Design review of a minibinder against a bacterial protein adenylyltransferase

The starting design is a 63-residue helical minibinder that lays its third helix across a mostly helical surface of a bacterial protein adenylyltransferase. All structures and outcomes here are computed, and none has been tested by experiment.

Target sequence: MSASGAGTTSGNTPPHPWESGDFDQRWRGYFIPGTEVLQNRVGAATTEALRDAENDLVESRIIELRESAILLGDRGYDLAFLQAIHRQLFQDVYDWAGDVRTVGLEKGQESFCPPGNIAQAMDHVASEISEHERLLTVAADALPRTVAYLYDYVNIAHPFREGNGRATREFFDLLLSERGVGLDWQQTDSAELHAACHAARANSDLRGLIQMFDGILDDEPAYDF

Starting design: MSEFEELKKALIELSKKDPELVVKILDILAPIYKDNEEFKELKFKLYMNYYDKQYKKYFEEEE

Here is the predicted structure of the unmutated complex.
């Protein structure tokens, strides 16, 4: 049992290094052999060079997405949709763009969702979004806490080896545009966002995230459907 | 049913009644089952059951 067939190559093509073997082999399979640098399509040999190229290339793909969101296909706000966003954003950087990770991830002393649970976690998110008709039935005064809950849930699922933050932000920019509102991410402080996410994961305390979303929700949708 | 499957079934049933207690039990068991991937998946599933209940309190208390 794994995170489904995500990341599996088709037919007789050998699997990617991160798609088979034990945990250590899959973990090492994400890196350029003998280094701590992720395998990449940009020829980066250092983490700094990779980060710089990634930032530039991903920004270009975000701009493209903002102009043509219909290219993502069906907007089910499920794992497949989040994968489509990630593929769009990271397709120039990683061969695994859009693929669910095959290894566990940790940040500090906290573990994100095990790969085997990612699909179920995202099914829950999709079900909540569908029950609220893409948040159209959520009262305006409940919107910050609803978004905070869903955002934290997607962050806990953390489906990809890298790029979860940017993919998750676009996911919510798209979702809130369905009801004609937006999120002013420029108002967020990175350290405060990380602390709010930590409190939600470690202590089941959403107050910081709720306050953040209450402060950045605006009437400027990022996407025009 | 293996002893682990019996434990899993019992924890799932208890989580329906007292998810906070189950999360505490799972934390105690985690070092014992540190190399058991099925246990890690169970722990995550039952932790999220607890988390969902905590989330609903924000709607009840905020309203």
């Amino acid at each position: 049992m794994s995170a489904s067939g995500a990341g599996t190559t088709s037919g007789n093509t050998p699997p990617h290094p991160w798609e088979s073997g034990d945990f250590d082999q899959r973990w090492r399979g994400y890196f350029i052999p003998g280094t701590e640098v992720l395998q990449n399509r940009v020829g980066a040999a250092t983490t700094e060079a990779l980060r710089d190229a990634e930032n530039d290339l991903v920004e270009s793909r975000i701009i493209e997405l903002r102009e043509s969101a219909i290219l993502l296909g069906d907007r089910g706000y499920d794992l497949a949709f989040l994968q489509a966003i990630h593929r769009q954003l990271f397709q120039d950087v990683y061969d695994w763009a859009g693929d669910v990770r095959t290894v566990g991830l940790e940040k500090g002393q906290e573990s994100f969702c095990p790969p085997g649970n990612i699909a179920q976690a995202m099914d829950h998110v999709a079900s909540e979004i569908s029950e609220h008709e893409r948040l159209l039935t959520v009262a305006a005064d409940a919107l910050p806490r609803t978004v905070a809950y869903l955002y934290d849930y997607v962050n806990i699922a953390h489906p990809f080896r890298e790029g979860n933050g940017r993919a998750t932000r676009e996911f919510f920019d798209l979702l809130l545009s369905e009801r004609g509102v937006g999120l002013d991410w420029q108002q967020t402080d990175s350290a405060e966002l990380h602390a709010a996410c930590h409190a939600a994961r470690a202590n089941s305390d959403l107050r910081g995230l709720i306050q953040m979303f209450d402060g950045i929700l605006d009437d400027e949708p990022a996407y025009d459907f | 049913m293996s002893e682990f499957e019996e434990l899993k079934k019992a924890l799932i049933e208890l989580s329906k009644k007292d998810p906070e207690l189950v999360v505490k039990i799972l934390d105690i068991l985690a070092p014992i089952y540190k190399d058991n991937e099925e246990f890690k998946e169970l722990k995550f599933k039952l932790y999220m059951n607890y988390y969902d209940k905590q989330y609903k309190k924000y709607f009840e208390e905020e309203e």

Residues numbered up to 63 below are the binder's, and those above 100 are the target's. At one end of the interface, E41 meets target N117, while F44 nestles among target C113, P114, N117 and I156. In the middle, M48 and Y51 cover target Y153 and I156, and hydrogen bonds link Y47 to the R201 backbone, Y51 to D152, and D52 to Y149. Farther along, Q54 rests on target S204, Y55 on Y149 and L206, and Y58 on I210, with F59 and E63 reaching R145.

Round 1. Y55D+Y58W gives a poorer predicted binder than the start, which remains the running best. The tyrosines cover target Y149, L206 and I210, and the variant has no reliable placement. Aspartate may sit badly on this largely nonpolar patch, or tryptophan may crowd it, but the effects cannot be separated.

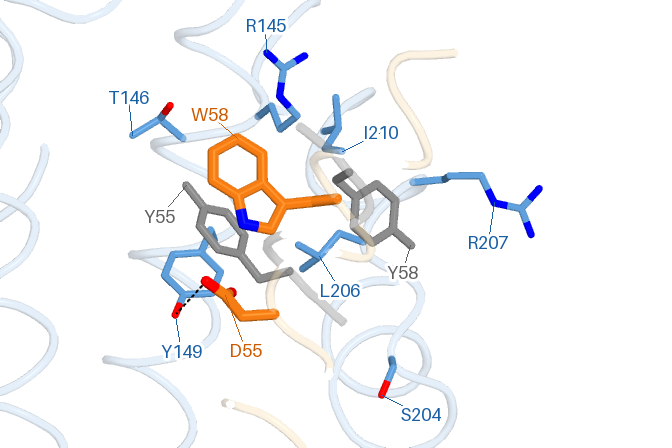
Y55D and Y58W near target Y149, L206 and I210, with old side chains in gray, new ones in orange and target residues in blue. These views use one predicted model apiece and draw its polar contacts as dashes; the description keeps to bonds found in a majority of the models.

Round 2. F44V+Q54H is expected to hurt and is dropped. F44 spans the gap from target P114 to I156, and Q54 leans on S204. The variant's position is uncertain, so its new contacts are unknown. Valine is plausibly too short to replace the ring, though the histidine may also contribute.

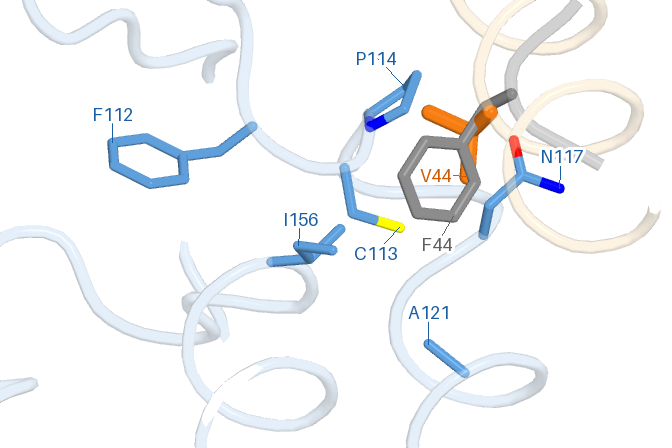
F44V among target C113, P114, N117 and I156.

Round 3. L26A+Y47F is predicted to be harmless but brings no gain, so the start stays. Position 26, on the second helix, has no lasting target contact with either side chain. F47 rests against target R201 where Y47 hydrogen-bonds to its backbone, which suggests that the hydroxyl is dispensable.

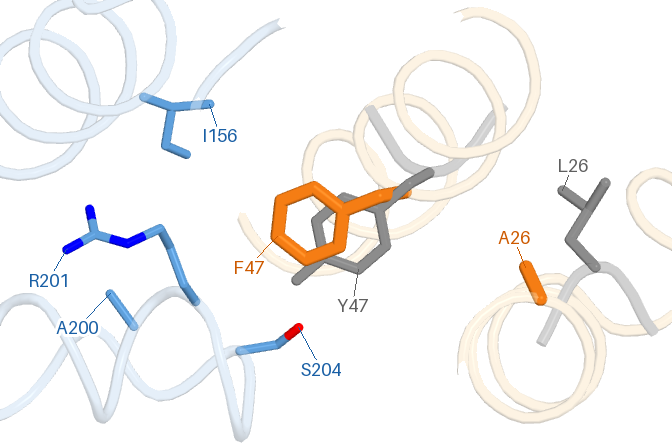
Y47F and L26A, shown with target I156, A200, R201 and S204.

Round 4. Y51K+E60L makes a better predicted binder and becomes the running best. K51 gives up the tyrosine's contact with target Y149 and Y153, but forms a salt bridge with D152 and a hydrogen bond to the A200 backbone while still touching I156. Binder Y55 also gains hydrogen bonds to D152 and the A200 backbone. Position 60 stays largely clear of the target before and after, so the new charge pair is the likelier cause, although it is not isolated.

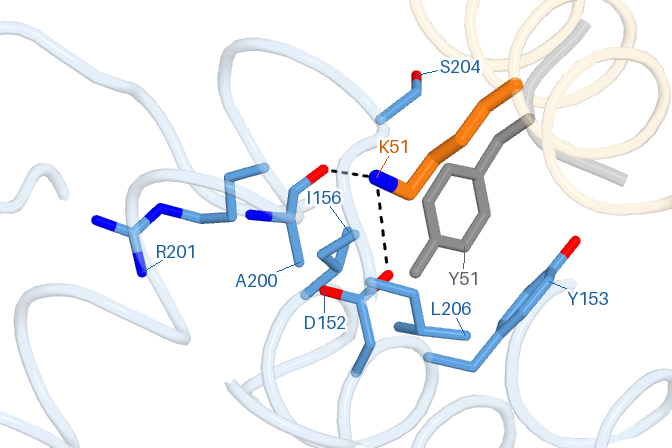
Y51K beside target D152, Y153, I156 and A200.

Round 5. E41L+D52L is predicted to be very harmful and is not kept. In the running best, E41 lies against target N117 and D52 hydrogen-bonds to Y149. With the leucines, no dependable binding mode emerges. Leucine cannot accept the bond from Y149, and removing acidic groups at these polar contacts may be costly at either site.

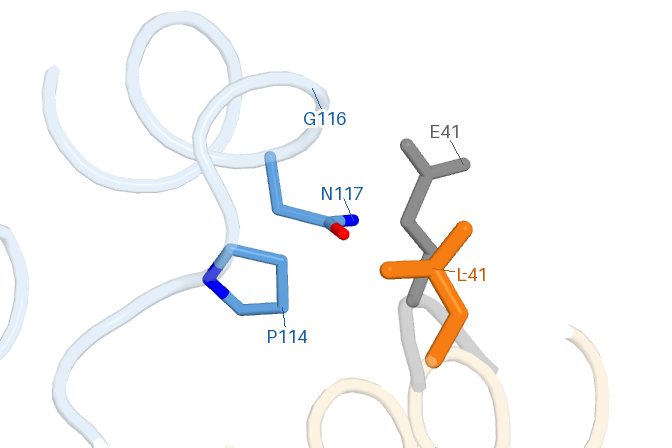
E41L next to target P114, G116 and N117.

Round 6. F44L+K45Q yields a much poorer predicted binder, leaving the running best unchanged. F44 fills the space by target C113, P114, N117 and I156, whereas K45 only grazes N117 and Q120. The variant cannot be placed with confidence. Loss of the ring is the stronger suspect, given the similar trouble with valine in round 2.

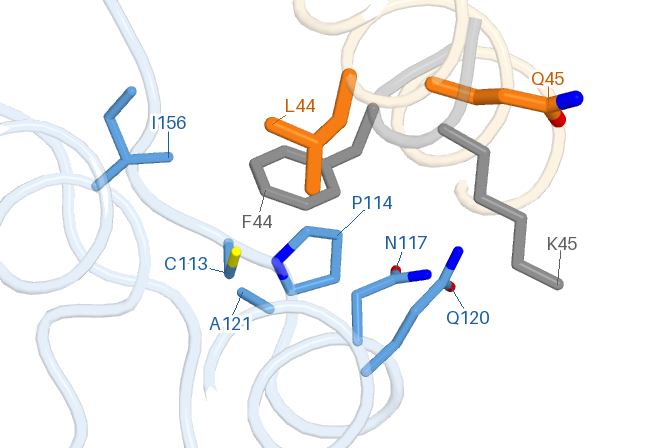
F44L and K45Q near target P114, N117, Q120 and I156.

Round 7. K51Y+Y58E is expected to hurt badly and is set aside. Restoring tyrosine removes the salt bridge to target D152, while glutamate replaces a ring lying against L206, R207 and I210. No settled complex results. Since the start docks with Y51, the charge at 58 may account for much of the damage.

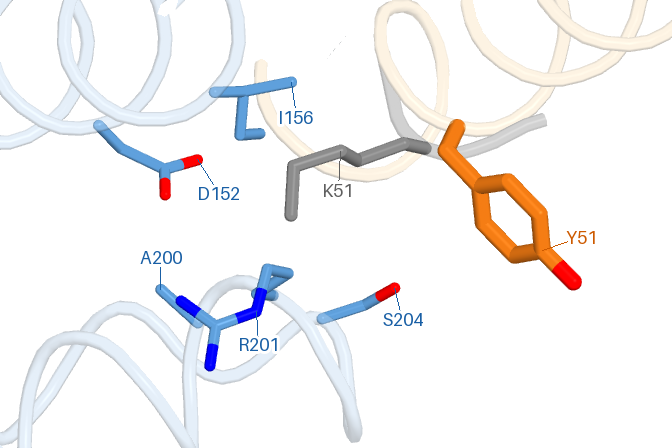
K51Y beside target D152, I156 and A200.

Round 8. With E41M+K51F, the design is a far poorer predicted binder, and neither swap is retained. Its docking is too uncertain to show new contacts. Phenylalanine can reproduce neither the lysine's salt bridge to target D152 nor its hydrogen bond to A200, a likely cost on top of any from changing E41 beside N117.

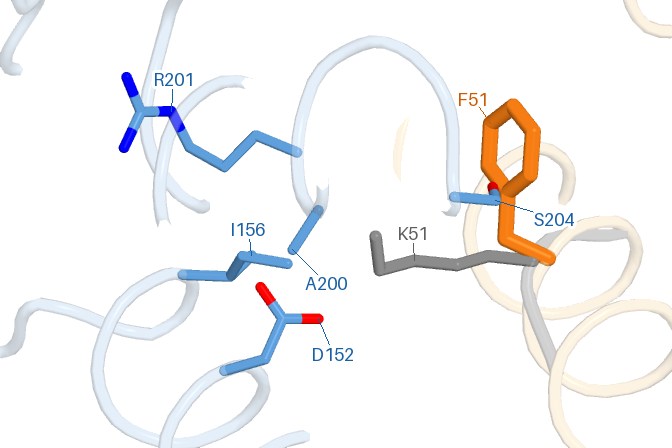
K51F near target D152, A200 and S204, with the variant laid onto the earlier design's pose.

Round 9. F44L+Y55V is predicted to be very harmful, so the round 4 design stands. The swaps remove the ring beside target P114 and a tyrosine that covers Y149 and L206 and bonds to D152 and A200. The variant finds no convincing position. Either loss could matter, though F44L is shared with the large setback in round 6.

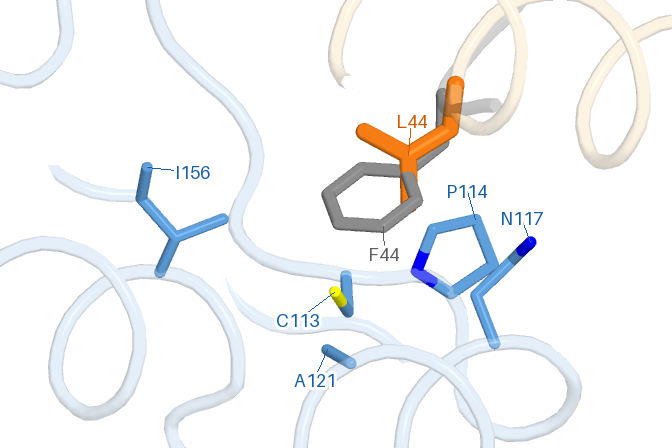
F44L among target C113, P114, N117 and I156.

Round 10. E41D+E62D is expected to hurt and is not carried forward. D41 hydrogen-bonds to target N117 where E41 rests against it, and position 62, in the binder's tail, has no persistent contact either way. Both swaps keep the charge and shorten the side chain. The contacts do not clearly explain the decline.

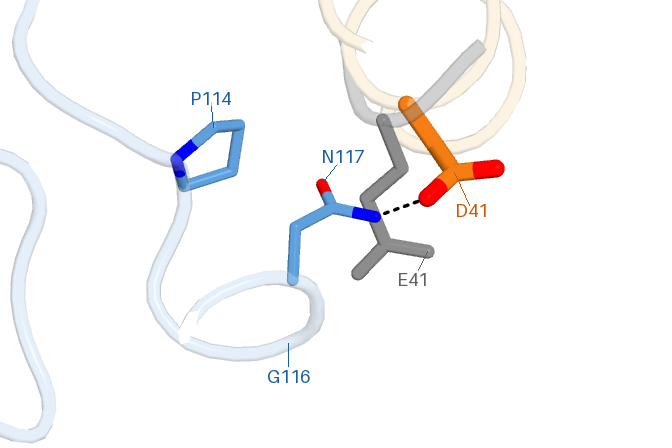
E41D next to target P114, G116 and N117.

Round 11. K51R+Y55E produces a poorer predicted binder and is discarded. The binder shifts, and R51 keeps the salt bridge to target D152 but loses the lysine's contacts with I156 and A200. E55 hydrogen-bonds to target H124 and Y149, yet sits near the like-charged E128. Some contacts form elsewhere, while D52 loses its bond to Y149, Y58 leaves R207 and F59 leaves R145. Repulsion and displacement plausibly outweigh the gains.

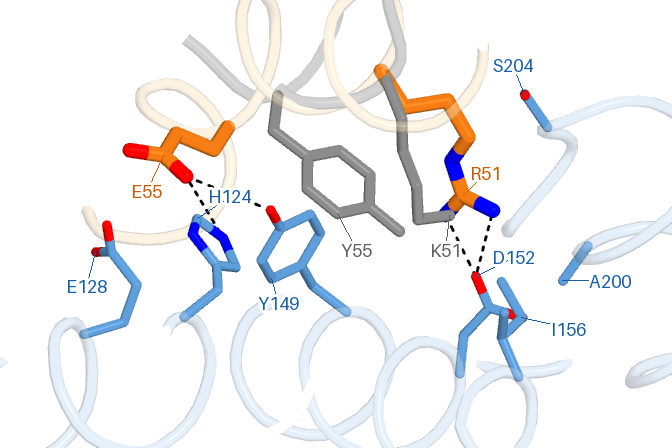
K51R and Y55E near target H124, E128, Y149 and D152, with the old binder laid onto the new pose.

Round 12. Y55V+F59Y is predicted to be helpful, and both swaps join the running best. V55 loses the tyrosine's hydrogen bonds but keeps nonpolar contact with target Y149 and L206. Where F59 lies on R145, T146 and Y149, Y59 settles against L206, R207 and I210, hydrogen-bonding to D205 and the L206 backbone, while its own backbone bonds to R145. Binder K56 gains a salt bridge with target E128, and L60 reaches R145. The smaller valine may make room for this arrangement. Its acceptance here points toward F44L as the problem in round 9, unless V55 depends on Y59.

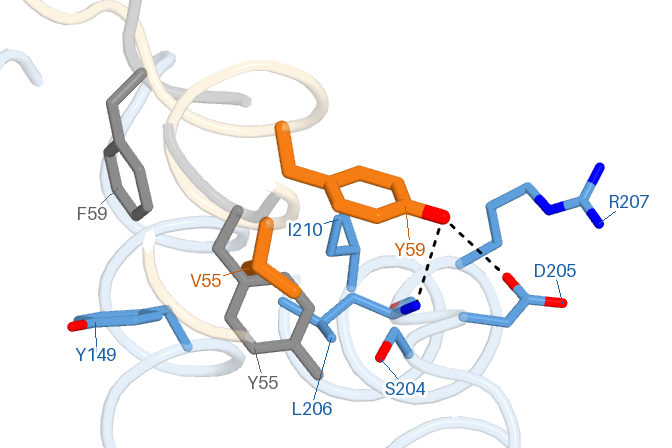
Y55V and F59Y near target Y149, D205, L206 and I210, with the old binder laid onto the new pose.

Round 13. E41H+K51W is expected to hurt severely and is rejected. E41 holds target N117 through its backbone and by close contact, and K51 links D152, A200 and S204. The variant has no trustworthy fit. As in round 8, an uncharged ring probably suits the lysine's polar site badly, but position 41 again changes alongside it.

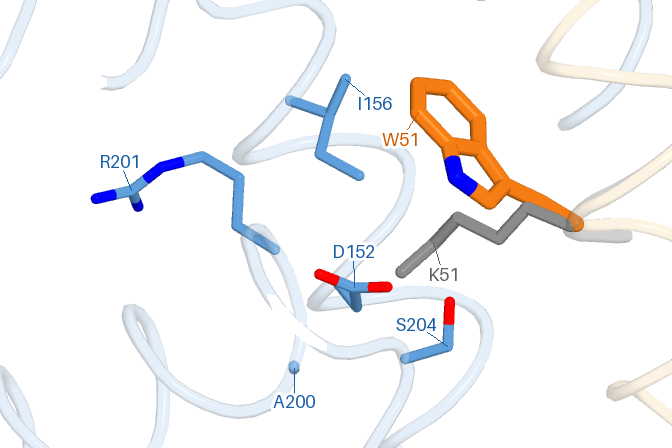
K51W near target D152, A200 and S204, with the variant laid onto the earlier design's pose.

Round 14. K45E+Y47K is expected to help, and this design takes over as the running best. Position 45 only brushes target N117 before and after, and K47 gives up the tyrosine's faint contact with A202 and S204. Binder K51 now leans on S204 instead of I156. These small changes offer no clear explanation for the gain.

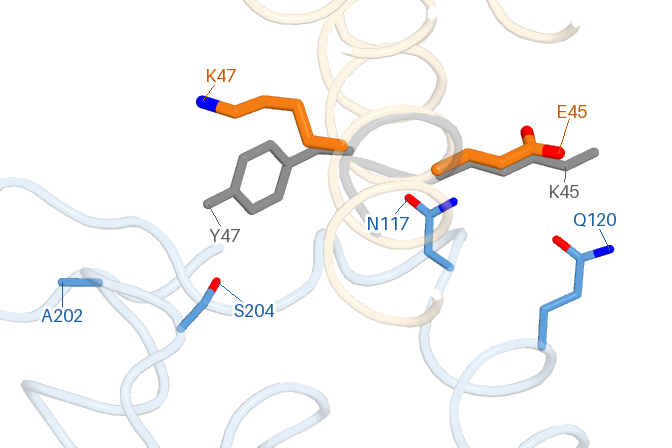
K45E and Y47K, shown with target N117, Q120, A202 and S204.

Round 15. K51W+D52Y makes a much poorer predicted binder and is not adopted. W51 touches and hydrogen-bonds to target S204, but the links to D152 and A200 are gone. Y52 lies against Y149 and Y153 without the aspartate's hydrogen bond. M48 also loses I156, and Y59 loses R207. The added aromatic surface apparently cannot repay the lost polar contacts.

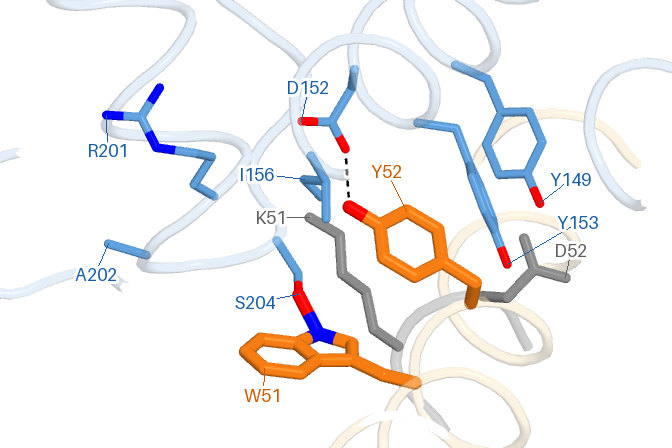
K51W and D52Y near target Y149, D152, Y153 and S204.

The best design overall comes from round 14. It carries K45E+Y47K+Y51K+Y55V+F59Y+E60L and is a far better predicted binder than the start, with a confidently modelled interface.

Final design: MSEFEELKKALIELSKKDPELVVKILDILAPIYKDNEEFKELKFELKMNYKDKQVKKYYLEEE

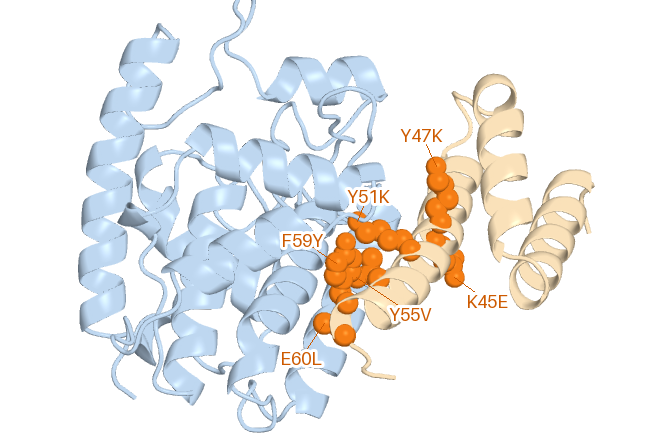
The whole final complex, with the target in pale blue, the binder in pale orange and side chains that differ from the start as orange spheres.

The predictions favor a helix with an aromatic anchor near each end and matched polar groups between them. Because every swap comes with a partner, preferences at single positions are inferences. Phenylalanine suits position 44, against target C113, P114, N117 and I156, with glutamate at 41 beside N117. Tyrosine suits position 59, where it can cover L206, R207 and I210 while bonding to D205.

In the middle, the predictions favor lysine at 51 to pair with target D152 and the A200 backbone, and aspartate at 52 to bond with Y149. M48, never varied, covers Y153 and I156, and a small nonpolar valine serves at 55 alongside Y59. K56 and E62 offer complementary charges to target E128 and R145, with L60 against R145 and Y149. The peripheral positions 45 and 47 accept charged side chains.

The changes to avoid, on these predictions, are smaller aliphatic residues at 44, aromatic rings at 51, bulky uncharged residues at 52, and acids at 55 or 58. Even the conservative E41D and K51R appear only in poorer predicted binders, so reach and shape probably matter along with charge.